Reshaping a Minibinder Against Ribosomal Protein uL13

An arginine stood near the start of a helix in the site examined here, among other basic side chains and small hydrophobic patches. The target was large ribosomal subunit protein uL13 from the DPANN archaea. All structures and effects on binding came from computational prediction, not laboratory testing.

Target sequence: MEKKTIIMNAENSIVGRLASFAAKNALEGNQVVIINAEKAILTGSKQSALSRMKRKLDLRGKGNPRKGPKFSRMPDRVLRRAVRGMLPFTSRRGREALRRVMVFISVPAEFQGKELTKLPGAKVEKRKKYVELGEVCRLLGARW

Starting binder, 84 residues: QDFLEELFEEEDEEELPEFIQAIFDSAGQVMEMFFEEEDQERFRQFRREFRENLGDPEALRRIFREFFEYFFGEYREEEEEEEQ

A model of the two together, with the target as the first chain:
Amino acid sequence: MEKKTIIMNAENSIVGRLASFAAKNALEGNQVVIINAEKAILTGSKQSALSRMKRKLDLRGKGNPRKGPKFSRMPDRVLRRAVRGMLPFTSRRGREALRRVMVFISVPAEFQGKELTKLPGAKVEKRKKYVELGEVCRLLGARW
Amino acid sequence: QDFLEELFEEEDEEELPEFIQAIFDSAGQVMEMFFEEEDQERFRQFRREFRENLGDPEALRRIFREFFEYFFGEYREEEEEEEQ
């Protein structure tokens, strides 16, 4: 059994589909690195995507401003959360798989110029509306 | 494909439902935010089928294979973009 490091460029990839591919590779034992997380895409209008993410932020606040480990507005954390969602996280296998996944905004220096594994189908239908994850995150107040 | 076969061999009939449930619970938390509505509807169908077949290990294997192929599998086969 050979373990590999899969480096994926999130640009132009639908978040959910990208997360599924990353989760599959992590379950198979591979190390997974995702770069350019802010350039992943959400389909639909900007306002629709914003509403969906704002809903998650509101859910954490159940009438009390106290914070626990909650939904982050940073693109790398949001994308990692999507990967977590595609894993059986309540099991040891899922938790171990998530530890193999690293997500970065932009391209970290150690990965610049490195060869990238081909992306899992940046198959955005031309006639569908979409918005970059980073743009939605910025509208929610994230800065990087 | 090899992962699914290994999973089905490793998971006892009693443990497979817990594994599938864990994946479905996790995915349910992100479906609305990160997937299109048609994917969300298909996921709800998989979840319903799973619940209706809990006592049938062969049905559970079939349901999970279809779920896995729908959400994970099309990237694995290197799609026709490489037909060159």
């Amino acid at each position: 059994m050979e373990k590999k490091t899969i480096i994926m460029n999130a640009e132009n990839s639908i978040v959910g589909r990208l997360a599924s591919f990353a989760a599959k590779n992590a379950l198979e034992g591979n190390q997974v690195v995702i770069i350019n997380a802010e350039k992943a895409i959400l389909t639909g209008s900007k306002q629709s995507a914003l509403s969906r993410m704002k809903r998650k932020l509101d859910l954490r606040g159940k009438g009390n401003p106290r914070k626990g480990p909650k939904f982050s507005r940073m693109p790398d954390r949001v994308l990692r959360r999507a990967v977590r969602g595609m894993l059986p996280f309540t099991s040891r296998r899922g938790r171990e798989a998530l530890r193999r996944v690293m997500v970065f905004i932009s391209v970290p220096a150690e990965f610049q110029g490195k060869e990238l594994t081909k992306l899992p189908g940046a198959k955005v239908e031309k006639r569908k509306k979409y918005v970059e994850l980073g743009e939605v995150c910025r509208l929610l107040g994230a800065r990087w | 494909q090899d992962f699914l076969e290994e999973l089905f061999e490793e998971e006892d009939e009693e443990e497979l439902p817990e594994f599938i449930q864990a994946i479905f619970d996790s995915a349910g938390q992100v479906m609305e935010m990160f997937f299109e509505e048609e994917d969300q509807e298909r996921f709800r169908q998989f979840r319903r089928e799973f619940r209706e077949n809990l006592g049938d290990p062969e049905a559970l294997r079939r349901i999970f294979r279809e779920f896995f192929e729908y959400f994970f599998g099309e990237y694995r086969e290197e799609e026709e973009e490489e037909e060159q």

That arginine was Arg17. Each round introduced swaps into the parent sequence, the best binder so far, which was replaced only when a variant surpassed it.

The first round tried Q29M/F34L in the binder's second helix. Gln29 had made a backbone hydrogen bond with target Lys56, while Phe34 lay against Val15, Leu42, Val78 and Ala82. Predicted binding weakened sharply relative to the parent. No reliable complex emerged, and neither swap could be blamed alone.

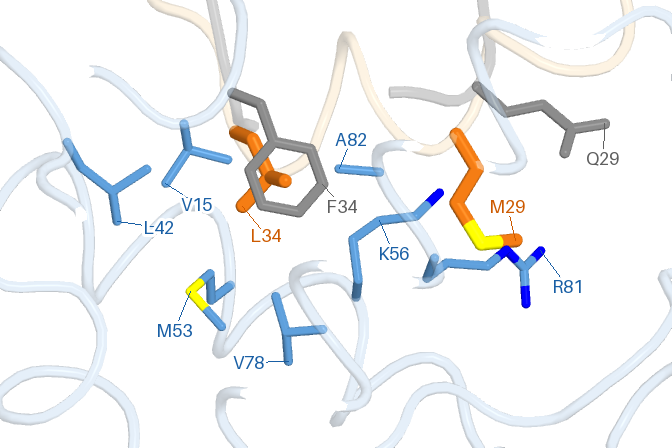
Q29M/F34L near target Val15, Lys56 and Val78, with old side chains gray, new ones orange and target residues blue. Throughout, dashed lines are the polar contacts of just the one model drawn; the text goes by what most predictions agree on, which may be fewer bonds.

S26V/V30L/D39E altered two second-helix residues resting on target Gly85, plus the third-helix aspartate paired with Arg17. With these swaps applied, modelled binding fell steeply. The binder's placement became uncertain; crowding at the glycine or an overlong acid might have contributed.

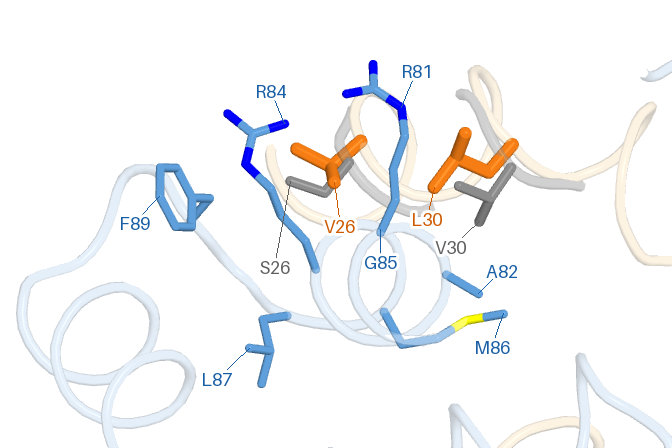
S26V/V30L near target Arg84, Gly85 and Met86.

E36P replaced a loop glutamate that touched target Thr43 and formed a salt bridge with Lys128. The takeaway was better predicted binding, and the swap was carried forward. Pro36 nestled against Ile14 and Thr43, and binder Glu38 gained a salt bridge to Arg17. The ring probably supplied both nonpolar contact and a stiffer loop.

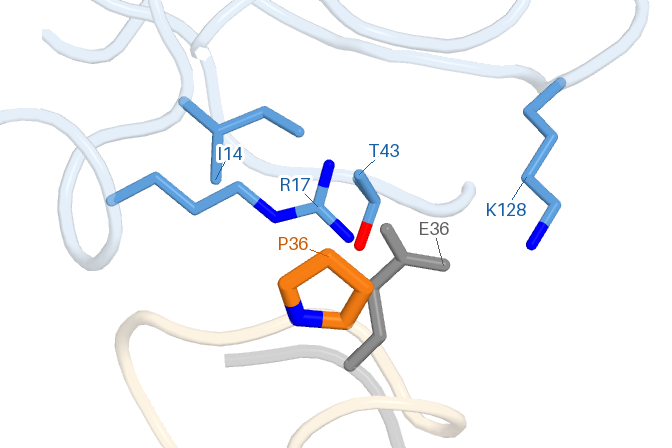
E36P with target Ile14, Arg17, Thr43 and Lys128.

L7M/E74Y changed a first-helix leucine grazing target Arg93 and a loop glutamate against Pro120. Predicted binding was essentially unchanged. Met7 remained peripheral, and Tyr74 leaned on Arg17, apparently trading one modest contact for another.

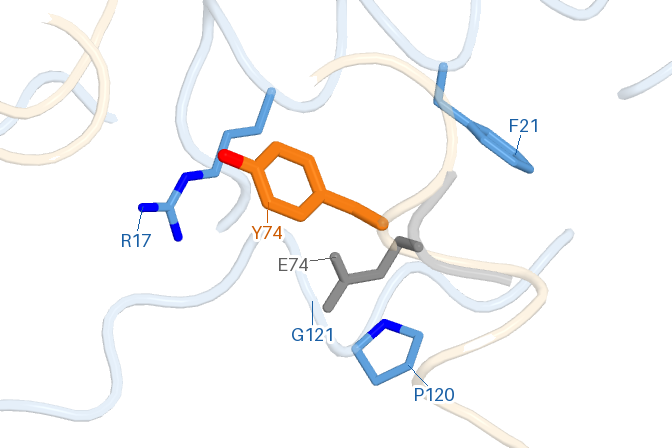
E74Y near target Arg17, Phe21 and Pro120.

D39G removed the aspartate's salt bridge to target Arg17. Modelled binding went down drastically. Gly39 made no lasting contact, and binder Glu38 lost its bridges to Arg17 and Lys128. The aspartate seemed to organize a wider charged network, although glycine may also have loosened the helix.

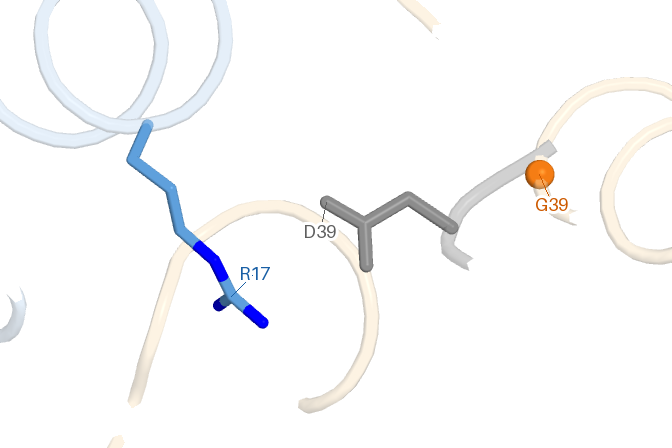
D39G beside target Arg17.

E81A shortened a tail residue with no persistent target contact. Computed binding held steady. Alanine made no contact either, as suited a position outside the interface.

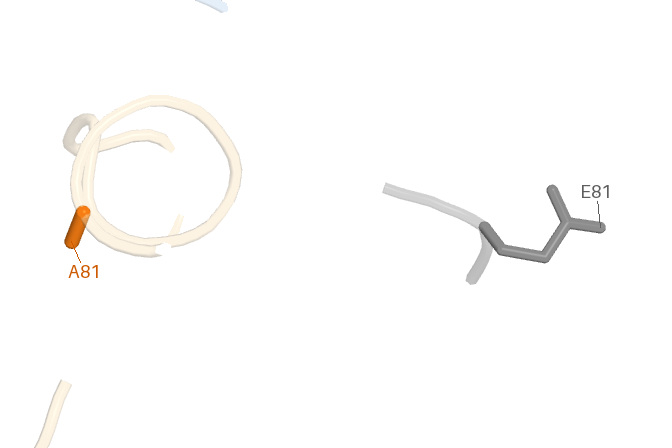
E81A, with the old binder overlaid on the new pose and no target residue close enough to draw.

F68P/F71I/R76E replaced fourth-helix phenylalanines touching target Lys24 and Met86, respectively, and an unengaged loop arginine. The prediction was far weaker binding. The binder shifted: Pro68 met Ser20, Phe21 and Lys24, Ile71 disengaged, and binder Phe72 left Lys24. Proline plausibly distorted the helix, though its effect was not isolated.

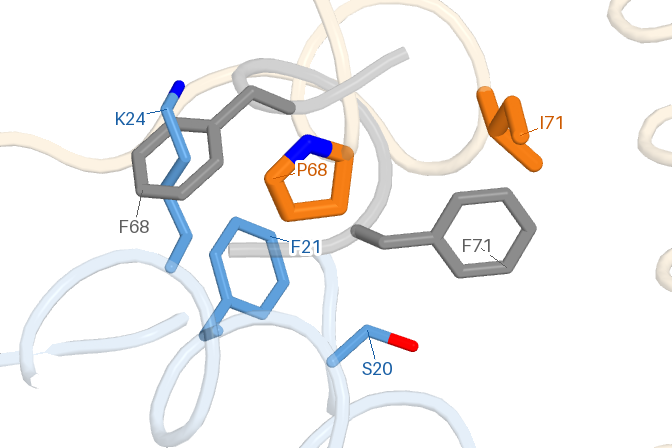
F68P/F71I near target Ser20, Phe21 and Lys24, with the old binder overlaid on the new pose.

F3Y/F34L/E74G changed Phe3, which touched target Leu27 and Glu28, along with Phe34 on its hydrophobic patch and Glu74 beside Pro120. Expected binding went down. Tyr3 kept only Leu27, and Gly74 lost contact. Leu34 preserved the packing partners and a backbone hydrogen bond to Gly16, so leucine could occupy this patch, if perhaps less fully.

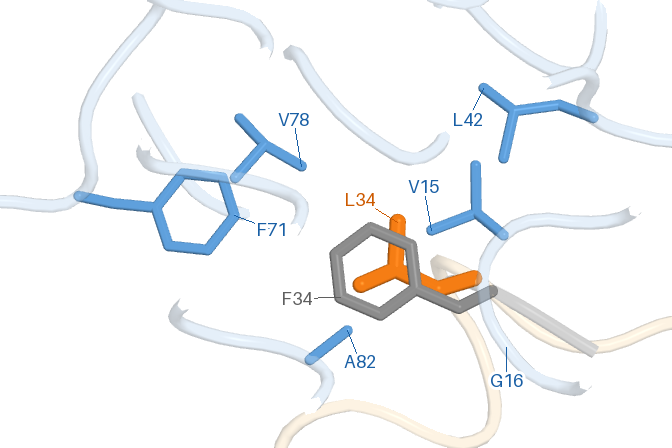
F34L among target Val15, Gly16, Val78 and Ala82.

A27K/F34Y/F72Y involved Phe34 again, Phe72 against target Ser20, Lys24 and Met86, and second-helix Ala27, which touched Met86 and shared a backbone hydrogen bond with Gly85. Predicted binding deteriorated badly. In a shifted pose, Lys27 disengaged, Tyr34 lost Val78, and Tyr72 hydrogen-bonded to the Met86 backbone. A long lysine or a hydroxyl in the hydrophobic patch could have forced the movement.

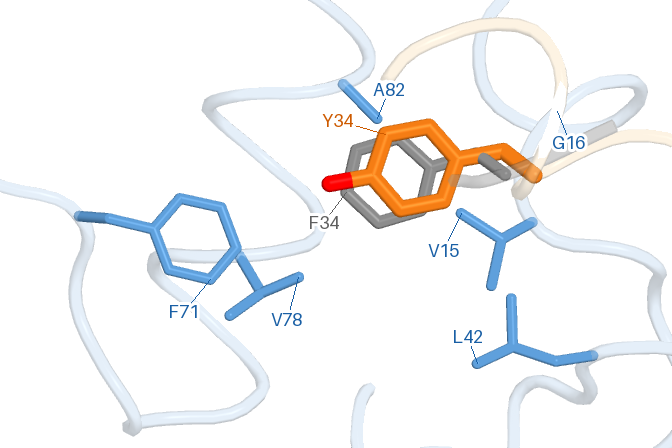
F34Y among target Val15, Val78 and Ala82.

E38F/R76K replaced the third-helix glutamate bridging target Arg17 and Lys128, together with the unengaged Arg76. Modelled binding was much weaker than the parent's. No credible pose was found. Losing the acid seemed the likelier cause, since lysine conserved the charge at 76.

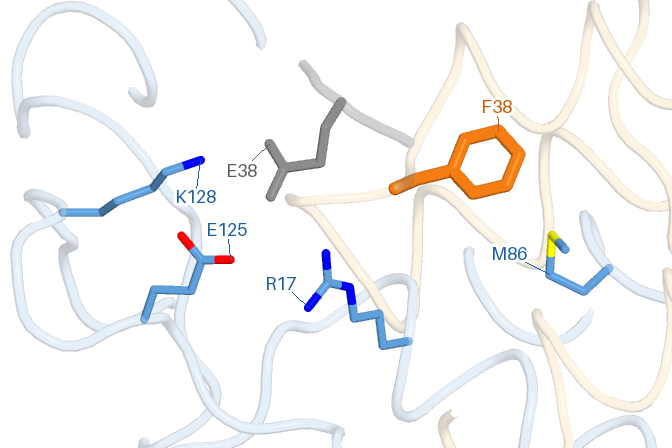
E38F overlaid on the earlier pose, near target Arg17, Glu125 and Lys128.

F68W enlarged the ring lying against target Lys24. Predicted binding stayed flat. Tryptophan touched Leu27 instead, suggesting that either nonpolar surface served about equally well.

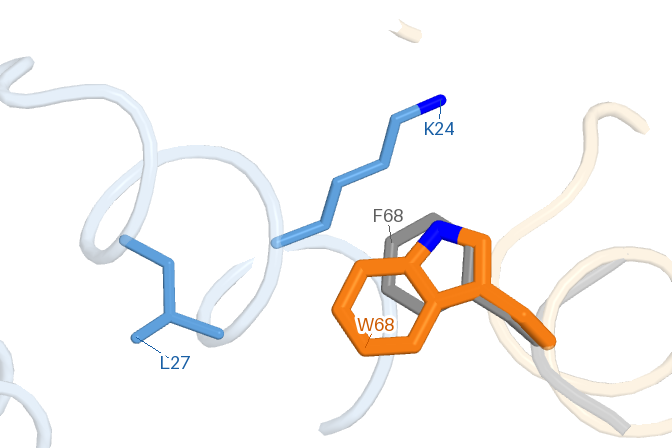
F68W with target Lys24 and Leu27.

E32G removed a second-helix side chain paired with target Arg55, from a residue that also made a backbone hydrogen bond with Arg52. Computed binding held level. Glycine kept the hydrogen bond, so the lost salt bridge apparently contributed little.

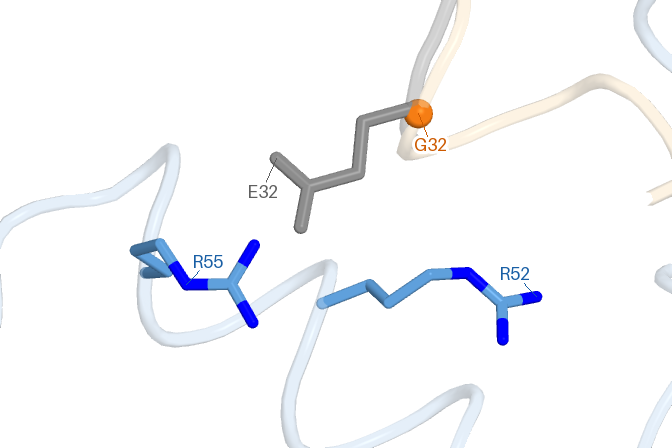
E32G with target Arg52 and Arg55.

E6R/I23M/G73E changed second-helix Ile23, which rested on target Pro88, and two residues without stable contacts. Predicted binding improved, and this variant became the parent sequence. Met23 reached both Leu87 and Pro88, binder Phe19 regained contact with Pro88, and Glu73 formed a salt bridge with Lys24. These gains may together have outweighed placing Arg6 near the like-charged Arg93.

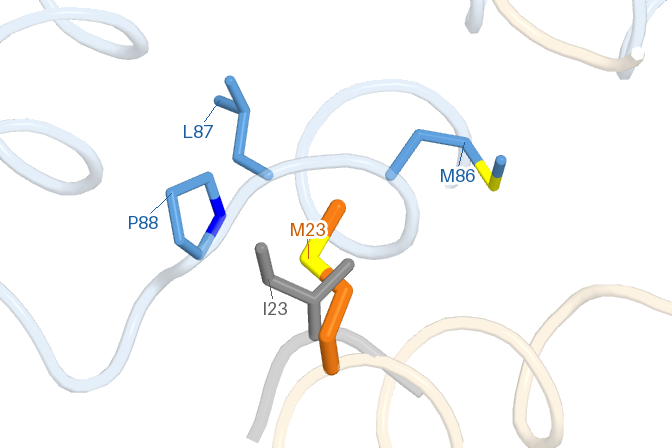
I23M against target Met86, Leu87 and Pro88.

A27D introduced an acid where alanine fitted against target Gly85 and Met86. Modelled binding dropped severely. Asp27 made no lasting contact, the pose moved, and binder Ser26 and Val30 lost their hold on Gly85. Together with the earlier lysine variant, this suggested that the spot had little room for a larger, charged side chain.

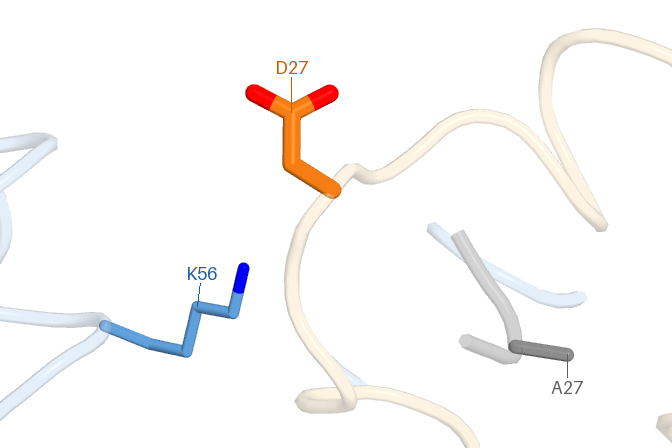
A27D near target Lys56, with the old binder overlaid on the new pose.

D39N/R76M neutralized two residues beside target Arg17: its aspartate partner and an arginine that now lay against it. The result was a large predicted loss of binding. No dependable pose remained. Asparagine resembles aspartate in shape, which pointed toward charge as the requirement, though Met76 might have shared responsibility.

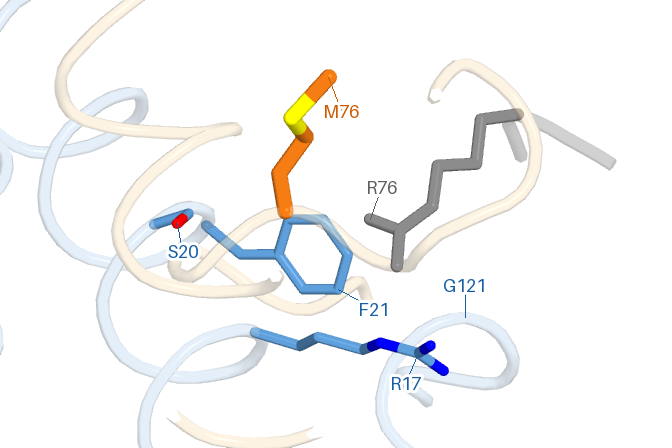
R76M overlaid on the earlier pose, near target Arg17, Ser20 and Phe21.

S26L/D39T/E74W replaced Ser26, hydrogen-bonded to the target Gly85 backbone, the Arg17 partner Asp39, and Glu74, which skimmed Phe21, Leu119 and Gly121. Predicted binding was greatly weakened. The complex could not be modelled convincingly, consistent with losing polar anchors in two separate regions.

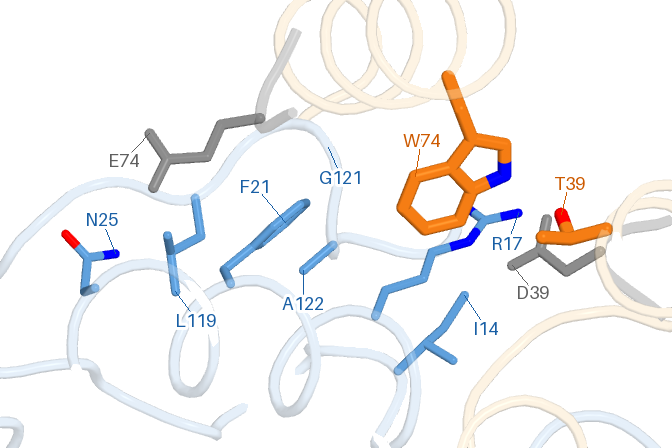
D39T/E74W overlaid on the earlier pose, near target Arg17, Phe21 and Leu119.

E11L/F72Y changed a loop glutamate, by then without a stable partner, and the ring against target Ser20, Lys24 and Met86. Modelled binding went up, and both swaps were kept. Leu11 remained unengaged, while Tyr72 retained the packing and added a hydrogen bond to the Met86 backbone. That bond offered a plausible explanation, though tyrosine was never tried alone.

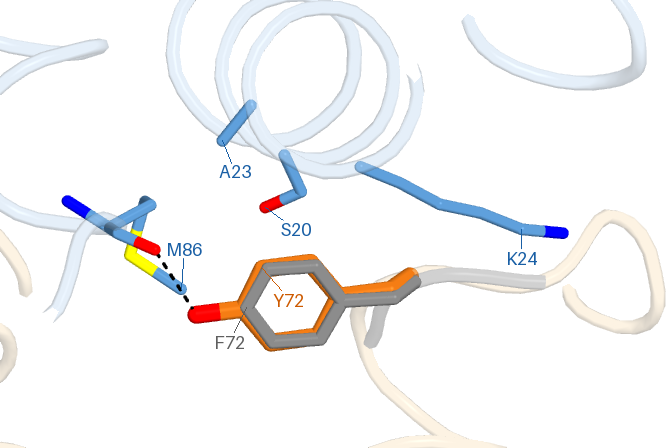
F72Y with target Ser20, Lys24 and Met86.

P36A replaced the loop proline against target Ile14 and Thr43. Predicted binding deteriorated. Alanine only brushed Thr43, and binder Glu38 lost its bridge to Arg17. Proline's advantage over both alanine and glutamate thus seemed to lie in its ring's fit and restraint of the loop.

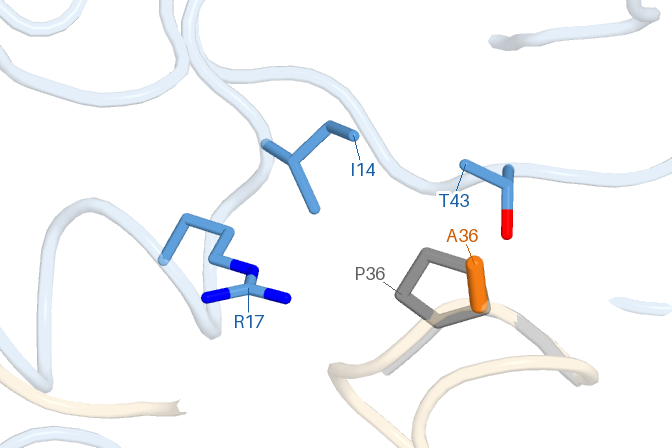
P36A with target Ile14, Arg17 and Thr43.

The best design overall carried E6R/E11L/I23M/E36P/F72Y/G73E. Its interface was modelled with confidence, and its predicted binding was far better than the starting binder's.

Final binder: QDFLERLFEELDEEELPEFIQAMFDSAGQVMEMFFPEEDQERFRQFRREFRENLGDPEALRRIFREFFEYFYEEYREEEEEEEQ

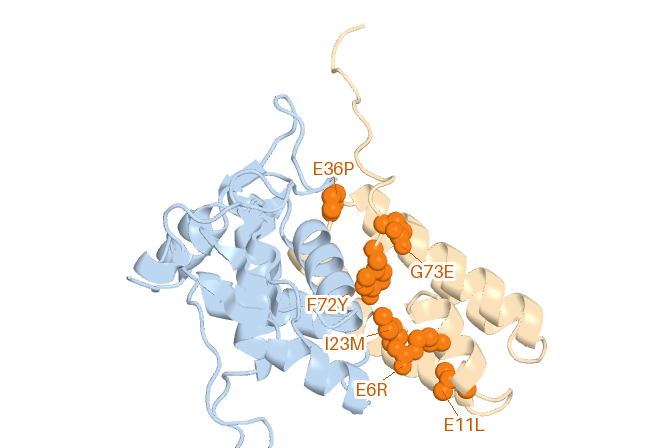
The final complex, with the target pale blue, the binder pale orange and side chains differing from the start as orange spheres.

The predictions favored acids facing target Arg17, above all binder Asp39, supported by Glu38 and preceded by Pro36 against Ile14 and Thr43. Along the target's Gly85 and Met86, they favored a small Ala27, with Ser26 and Val30 beside it. Phe34 suited the hydrophobic patch of Val15, Val78 and Ala82. With less certain individual credit, Met23 suited Pro88, Tyr72 the Met86 backbone, and Glu73 Lys24, while aromatic rings at 68 and 71 accompanied every favored design.

Positions 32 and 81 tolerated smaller residues. The predictions argued against removing the acids at Arg17, putting charge or bulk near Gly85, and placing proline in the fourth helix, although several of these warnings rested on combined swaps.